Side-chain swaps in a nanobody designed against holo-[acyl-carrier-protein] synthase

Target, holo-[acyl-carrier-protein] synthase from Chlamydia felis: MQMAHIGTDIIEIARIRKAIETHNQRMLNKIFTKKEQEYCLRLTNPYPSFAARFAGKEAVAKALGTGIGKVIGWKDIEILTSPKQPKVHLPPRVYKELGISKVLLSISHSREYATAMAVALV

Starting nanobody (VHH), numbered sequentially along the chain: DVQLVESGGGLVQPGGSLRLSCAASESIANIVFLAWYRQGPGEQRELVAVIQGDELTNYADSVKGRFTISRDNAKNMVYLLMSNLRPEDTAVYYCNRPQSTPWGQGTQVTVSS

Co-folded model of the target and the binder:
Amino acid sequence: MQMAHIGTDIIEIARIRKAIETHNQRMLNKIFTKKEQEYCLRLTNPYPSFAARFAGKEAVAKALGTGIGKVIGWKDIEILTSPKQPKVHLPPRVYKELGISKVLLSISHSREYATAMAVALV
Amino acid sequence: DVQLVESGGGLVQPGGSLRLSCAASESIANIVFLAWYRQGPGEQRELVAVIQGDELTNYADSVKGRFTISRDNAKNMVYLLMSNLRPEDTAVYYCNRPQSTPWGQGTQVTVSS
């Protein structure tokens, strides 16, 4: 039976919008990969998608037990679109060093909030 | 609030080209998302094109390959270059930031034989 660790996060979309307006494109480049930014731009309103991916990265880092920092940076967690659910791409070293076999992610948003839940399987 | 004023619309034949301009009342250098929208007769306003920073763009499927959004931060201008125009491109075109109000008066584009 596999052991699992869970991380969750919720964030106000308005907080992400204000951060983007204050810190401009430089913030987006520090937190999100180019692939993530391109996907978010394909949507009529990009802010919910950026907020959801921000919450997703936080949730993944919590599930891995590291937080965002020296071991895992923002762009080490890449959230890619797929037909059923988002896929989490992590560097191979993260899987080896933490003994993780798989990371699952679910993201959702309303008009005002984005939320994410991540499950790390050992 | 940044005020955005559209211009450059007009009457053009099918297959023709126009360049729309959007003049900003303040610096747009730090505005991440700028977009063009349009509203045809009896239709809802729809996103046409969006530019993020200086490089990333996206377009409605109906205009891909025919329209190009660009920005000139030094002149505080946003542009929409429209090529190979079709009658269904007839609309009032608006420039704005996503999720922002109020809307400007727009600029009318009419594509007719």

All structures and binding outcomes described here came from computation, and none was measured.

The first candidate combined F33->V in the nanobody's CDR1 with Q52->V and N58->F in CDR2, and predicted binding was sharply reduced. F33 had rested against target L41, P46, Y47 and F50, Q52 had hydrogen-bonded to target Q25 and Q37, and N58 to the backbone of target L41. The new complex could not be modelled reliably. Shrinking a hydrophobic anchor while removing hydrogen bonds was plausibly costly, but no single swap could be blamed.

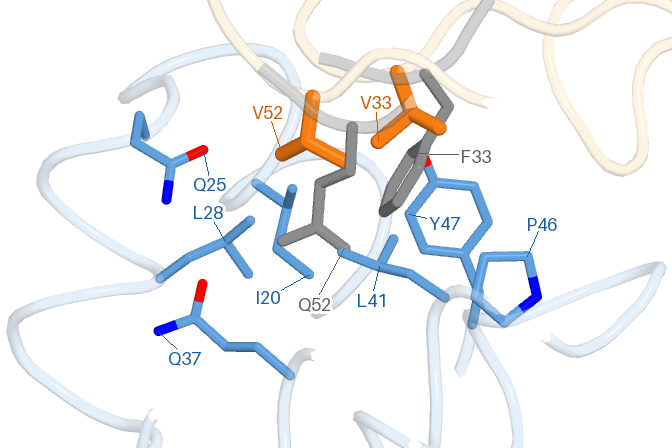
F33->V and Q52->V near target Q25, Q37, L41, P46 and Y47, with old side chains in gray, new ones in orange and target residues in blue. Each close-up shows one of several predicted models, with close polar atoms joined by dashes; only those that persist from model to model count as bonds in the text.

N58->H, made alone in the starting nanobody, was predicted to improve binding. Histidine gave up the hydrogen bond to the backbone of target L41 but stayed against L41 and R42. Its flat ring may have covered those side chains better, although the contacts did not show a clear cause. This candidate became the working design.

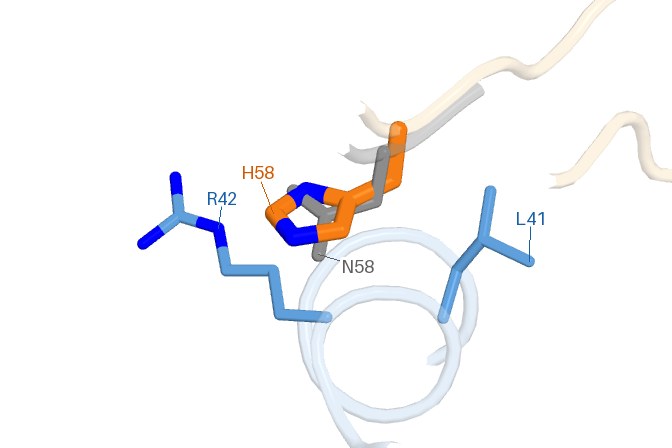
N58->H beside target L41 and R42.

Next, Q52->S and G53->S in CDR2, together with P98->I in CDR3, gave a large predicted loss, and no dependable binding arrangement emerged. Serine was probably too short to replace the bonds from Q52 to target Q25 and Q37. G53 had only grazed target Q25, and P98 had lain loosely near target R17, T44, P46 and Y47. The individual effects could not be separated.

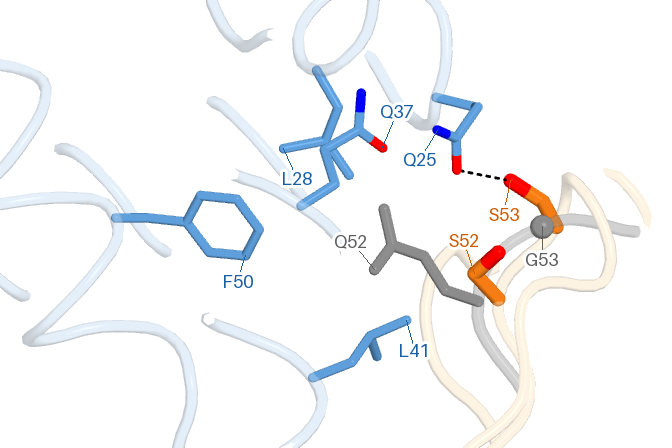
Q52->S and G53->S near target Q25, Q37 and L41.

With V32->H in CDR1 and R97->Y and S100->K in CDR3, predicted binding fell steeply. In the working design, V32 sat against target I20 and N24, R97 formed a salt bridge with target E21, and S100 lay just within reach of target R17. The swaps put a larger polar ring at a partly hydrophobic contact, removed a charge pair and placed a positive charge near an arginine. Any of these could have contributed, and the modelled complex was too uncertain to say which.

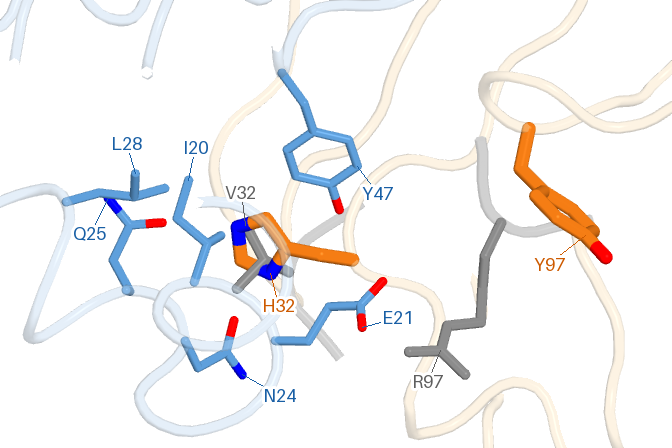
V32->H and R97->Y near target I20, E21 and N24.

The combination of F33->I with the CDR2 swaps V50->L and L56->A was predicted to impair binding severely. It took the aromatic ring away from the patch around target P46 and Y47, enlarged a side chain that already met target L41, and shortened one that had leaned on target E38. The nanobody could no longer be placed with confidence. All the replacements were nonpolar, which suggested that size and shape mattered as well as hydrophobicity.

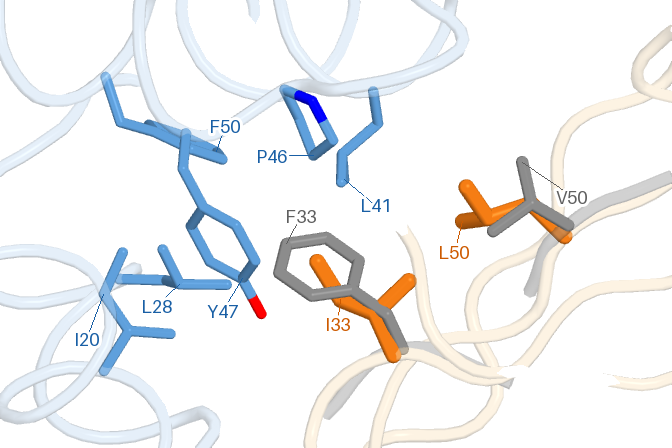
F33->I and V50->L near target L41, P46, Y47 and F50.

On its own, V50->S reduced predicted binding. Serine exchanged valine's nonpolar contact with target L41 for a hydrogen bond to that residue's backbone. Elsewhere, nanobody Q52 reached target L28 and P98 settled against target P46, while Q99 gained a hydrogen bond to target N45 and lost its backbone bond to target R17. In this setting, the new contacts apparently did not repay those given up.

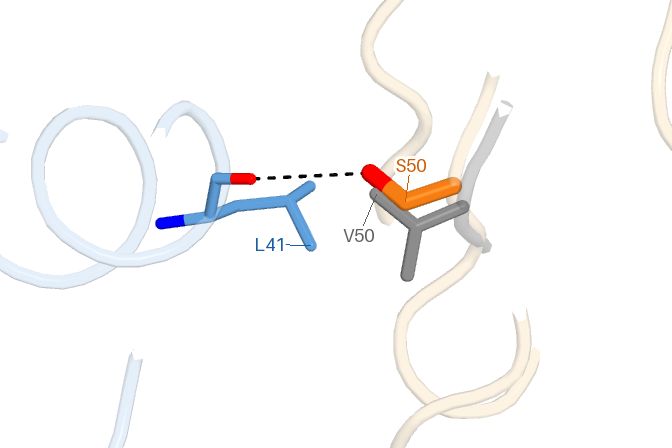
V50->S beside target L41.

Predicted binding was essentially unchanged by S100->Y. Where serine had only brushed target R17, the longer tyrosine hydrogen-bonded to target E21. The backbone bond from neighbouring Q99 to target R17 disappeared, so the two changes may have cancelled. The working design still carried only N58->H.

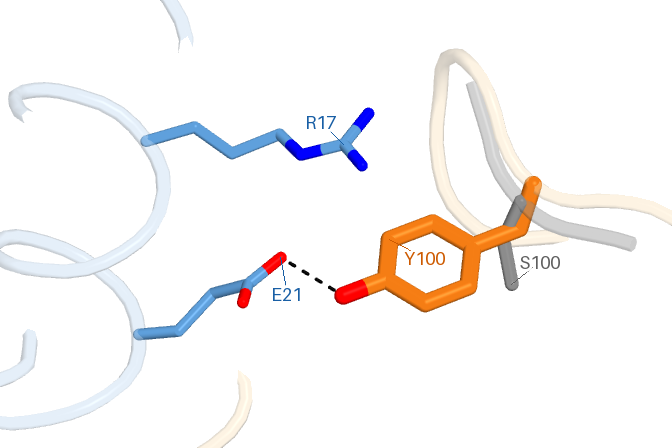
S100->Y near target R17 and E21.

The swap V32->T brought a predicted loss. Threonine kept the contact with target I20 but not that with target N24, and a new contact between nanobody Q52 and target L28 did not make up for it. Threonine has nearly the shape of valine, with a hydroxyl in place of a methyl group, so the result suggested a preference for a nonpolar side chain here.

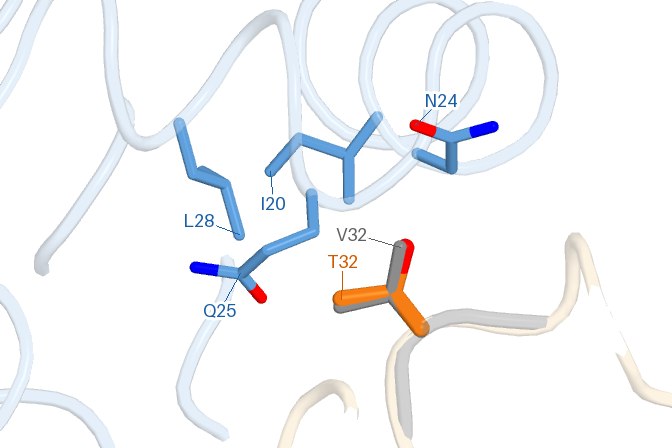
V32->T near target I20 and N24.

A candidate carrying N30->D in CDR1, L56->N and P98->E showed greatly reduced predicted binding and yielded no trustworthy model of the complex. N30 had hydrogen-bonded to target N24, and L56 had lain against target E38. Aspartate lacks the donor group of asparagine, position 56 lost nonpolar surface, and glutamate brought a charge close to target P46 and Y47. Each was a possible cause, but none was tested alone.

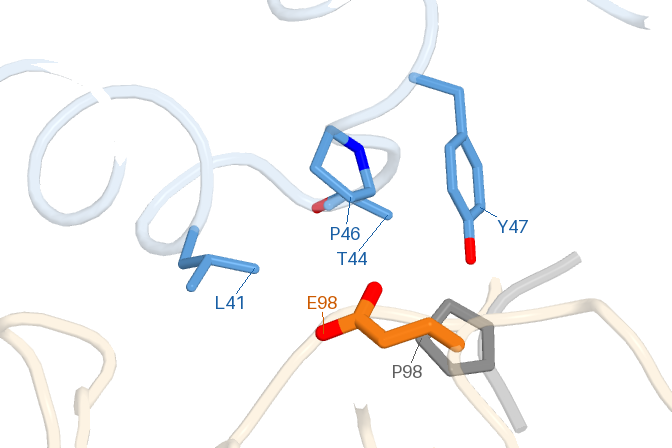
P98->E near target T44, P46 and Y47.

P98->I, this time by itself, was predicted to improve binding substantially. Proline had made only glancing contacts, whereas isoleucine rested against target P46, and the adjacent Q99 gained a hydrogen bond to target N45. The branched nonpolar side chain probably fitted this target loop and the start of the following helix more closely, and removing proline may have freed CDR3 to adjust. The earlier loss with this swap therefore appeared to stem from its companions, Q52->S and G53->S. The working design now carried H58 and I98.

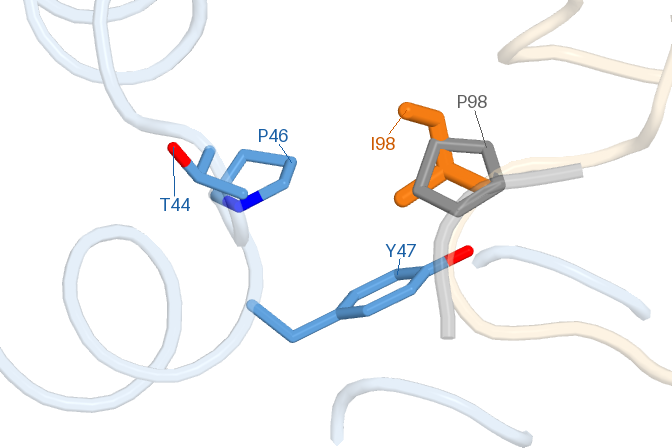
P98->I near target T44, P46 and Y47.

Moving to the isomer, I98->L, was predicted to impair binding. Leucine still met target P46, but Q99 lost its hydrogen bond to target N45 and its contact with target Y47, bonding instead to the backbone of target T44. Nanobody L56 also picked up target Q37. Isoleucine branches nearer the backbone than leucine does, which may have held Q99 in a more favorable position.

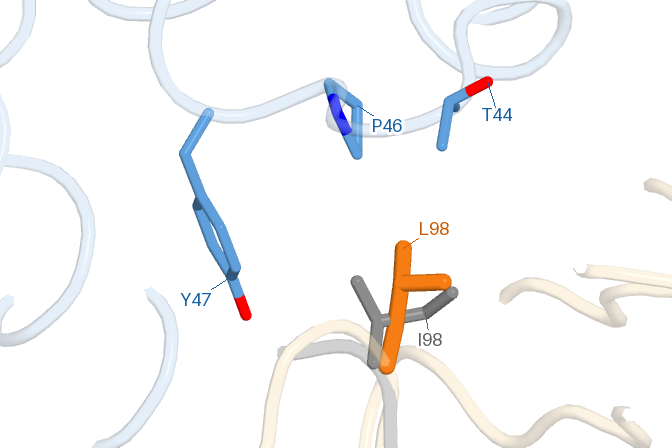
I98->L near target T44, P46 and Y47.

Predicted binding was also reduced by H58->Y. Tyrosine lay against target L41 and R42 just as histidine had, while in CDR3, Q99 lost contact with target Y47. The larger ring may have shifted the nanobody a little, but the local contacts did not account for the difference. Histidine was retained.

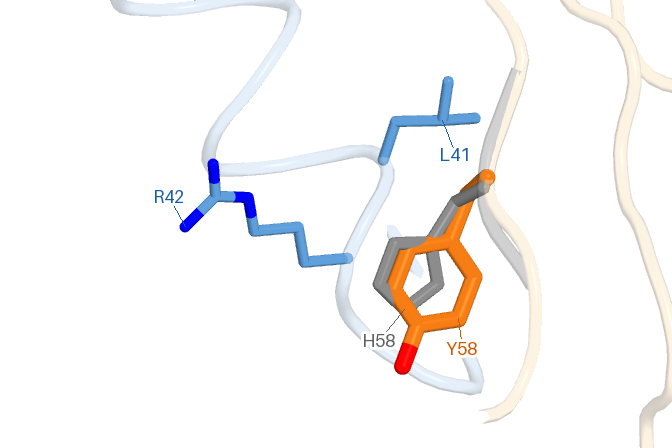
H58->Y beside target L41 and R42.

Together, V50->S, L56->Y and S100->Y produced a predicted gain. Whereas L56 had leaned on target E38, Y56 spread along the target helix across K34, Q37 and E38. Nanobody E55 gained a hydrogen bond to target N29, and Q52 came to rest more closely against target Q25. S50 kept only marginal contact with target L41, and Y100 made no consistent contact with the target.

Because V50->S had been unfavorable and S100->Y neutral in an earlier working design, the broad tyrosine ring at 56 was the likeliest contributor. It was never tested alone, however, and the swaps may have depended on one another. All three entered the working design.

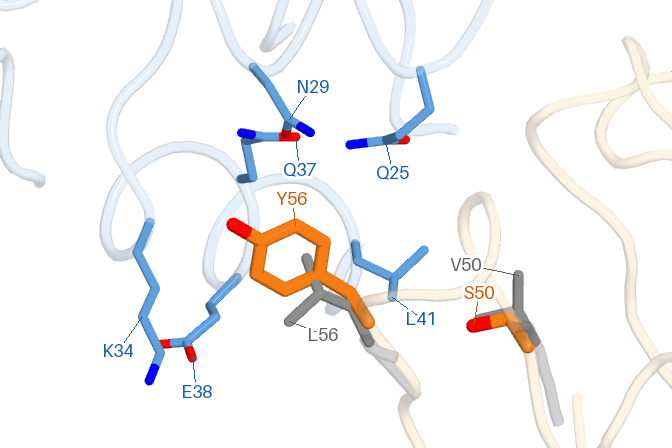
L56->Y and V50->S near target K34, Q37, E38 and L41.

The reversions S50->V and Y56->L, combined with Q99->L, were predicted to impair binding. V50 regained its contact with target L41, but L56 covered target K34 and Q37 without E38. The E55 bond to target N29 and the close fit of Q52 against target Q25 were lost. L99 lay against target R17, N45 and Y47 without the hydrogen bonds that Q99 had made to R17 and N45. The loss could have arisen in either CDR2 or CDR3.

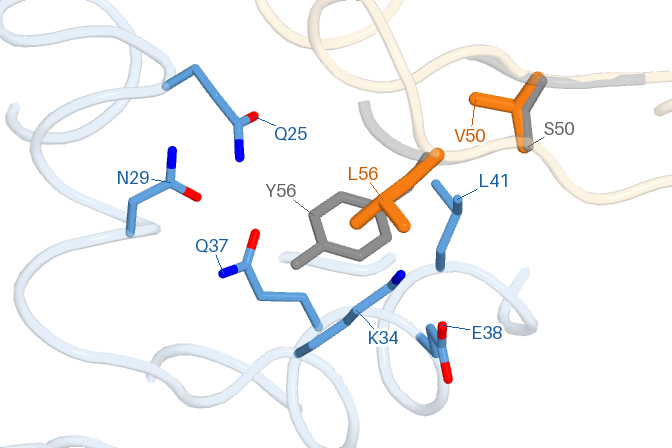
Y56->L and S50->V near target K34, Q37, E38 and L41.

Three adjacent CDR2 swaps, E55->P, Y56->G and T57->I, led to a large predicted loss. They removed the side chain that bonded to target N29 and the ring that covered target K34, Q37 and E38, whereas T57 had scarcely reached target L41. Proline beside glycine could also have reshaped the loop. No reliable model was obtained to distinguish these explanations.

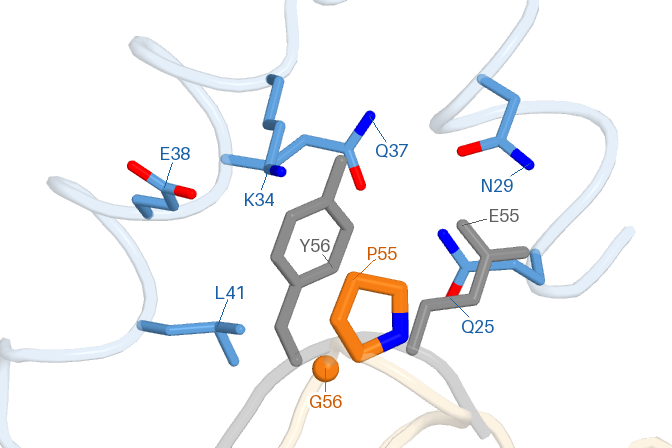
Y56->G and E55->P near target N29, K34, Q37 and E38.

Shortening a side chain with Q52->N reduced predicted binding. Glutamine had hydrogen-bonded to target Q25 and Q37 and lain against Q25 and L41, but asparagine only skimmed these residues. Nanobody G53 formed a backbone bond to target Q25, D54 moved against the same residue and F33 reached target L28, while E55 lost its bond to target N29. Since the amide group was preserved, the reach of glutamine appeared to be what mattered.

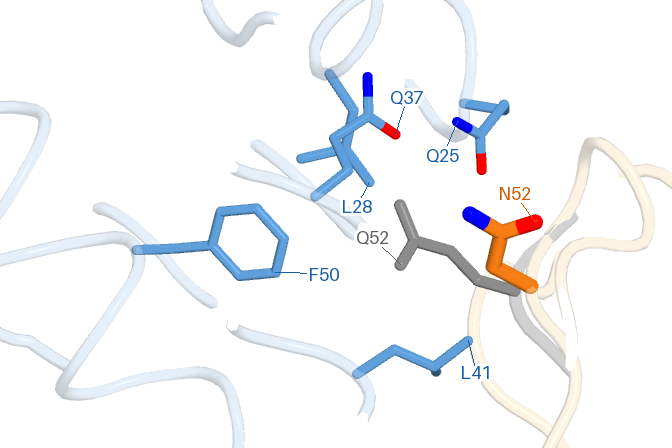
Q52->N near target Q25, Q37 and L41.

The best design overall therefore carried V50->S, L56->Y, N58->H, P98->I and S100->Y. Its complex was modelled with confidence, and its predicted binding was much improved over that of the starting nanobody.

Final sequence: DVQLVESGGGLVQPGGSLRLSCAASESIANIVFLAWYRQGPGEQRELVASIQGDEYTHYADSVKGRFTISRDNAKNMVYLLMSNLRPEDTAVYYCNRIQYTPWGQGTQVTVSS

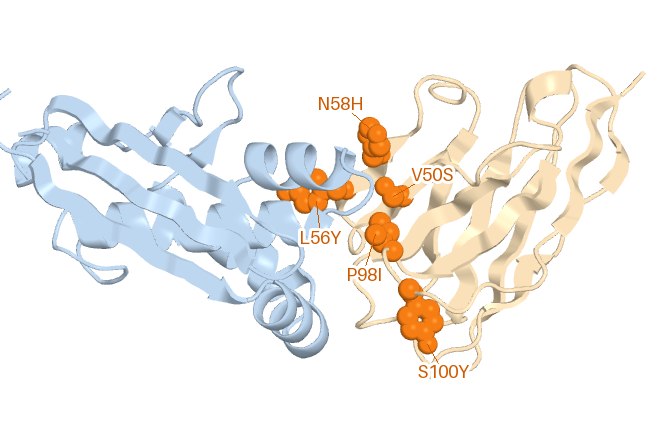
The whole final complex, with the target in pale blue, the nanobody in pale orange and the side chains that differ from the start as orange spheres.

On this target, the predictions favored nonpolar coverage of I20, L41, P46, Y47 and F50, surrounded by hydrogen bonds from side chains of suitable length. Nanobody F33 spanned that patch and appeared worth keeping, although it was only replaced alongside other swaps. Single swaps supported isoleucine at 98 against target P46, nonpolar valine at 32 against target I20 and N24, glutamine at 52 bridging target Q25 and Q37, and histidine at 58 against target L41 and R42. With less direct support, the models favored tyrosine at 56 along target K34, Q37 and E38, and hydrogen bonds from N30, E55 and Q99 to target N24, N29 and N45, respectively. Position 100 tolerated serine or tyrosine, while serine at 50 was carried only in combination.

The predictions argued against shortening position 52, adding polarity at 32, enlarging 58 to tyrosine and treating leucine as equivalent to isoleucine at 98. They also argued against replacing several established contact residues at once with smaller or differently charged ones, and a new hydrogen bond was not in itself enough for a predicted gain.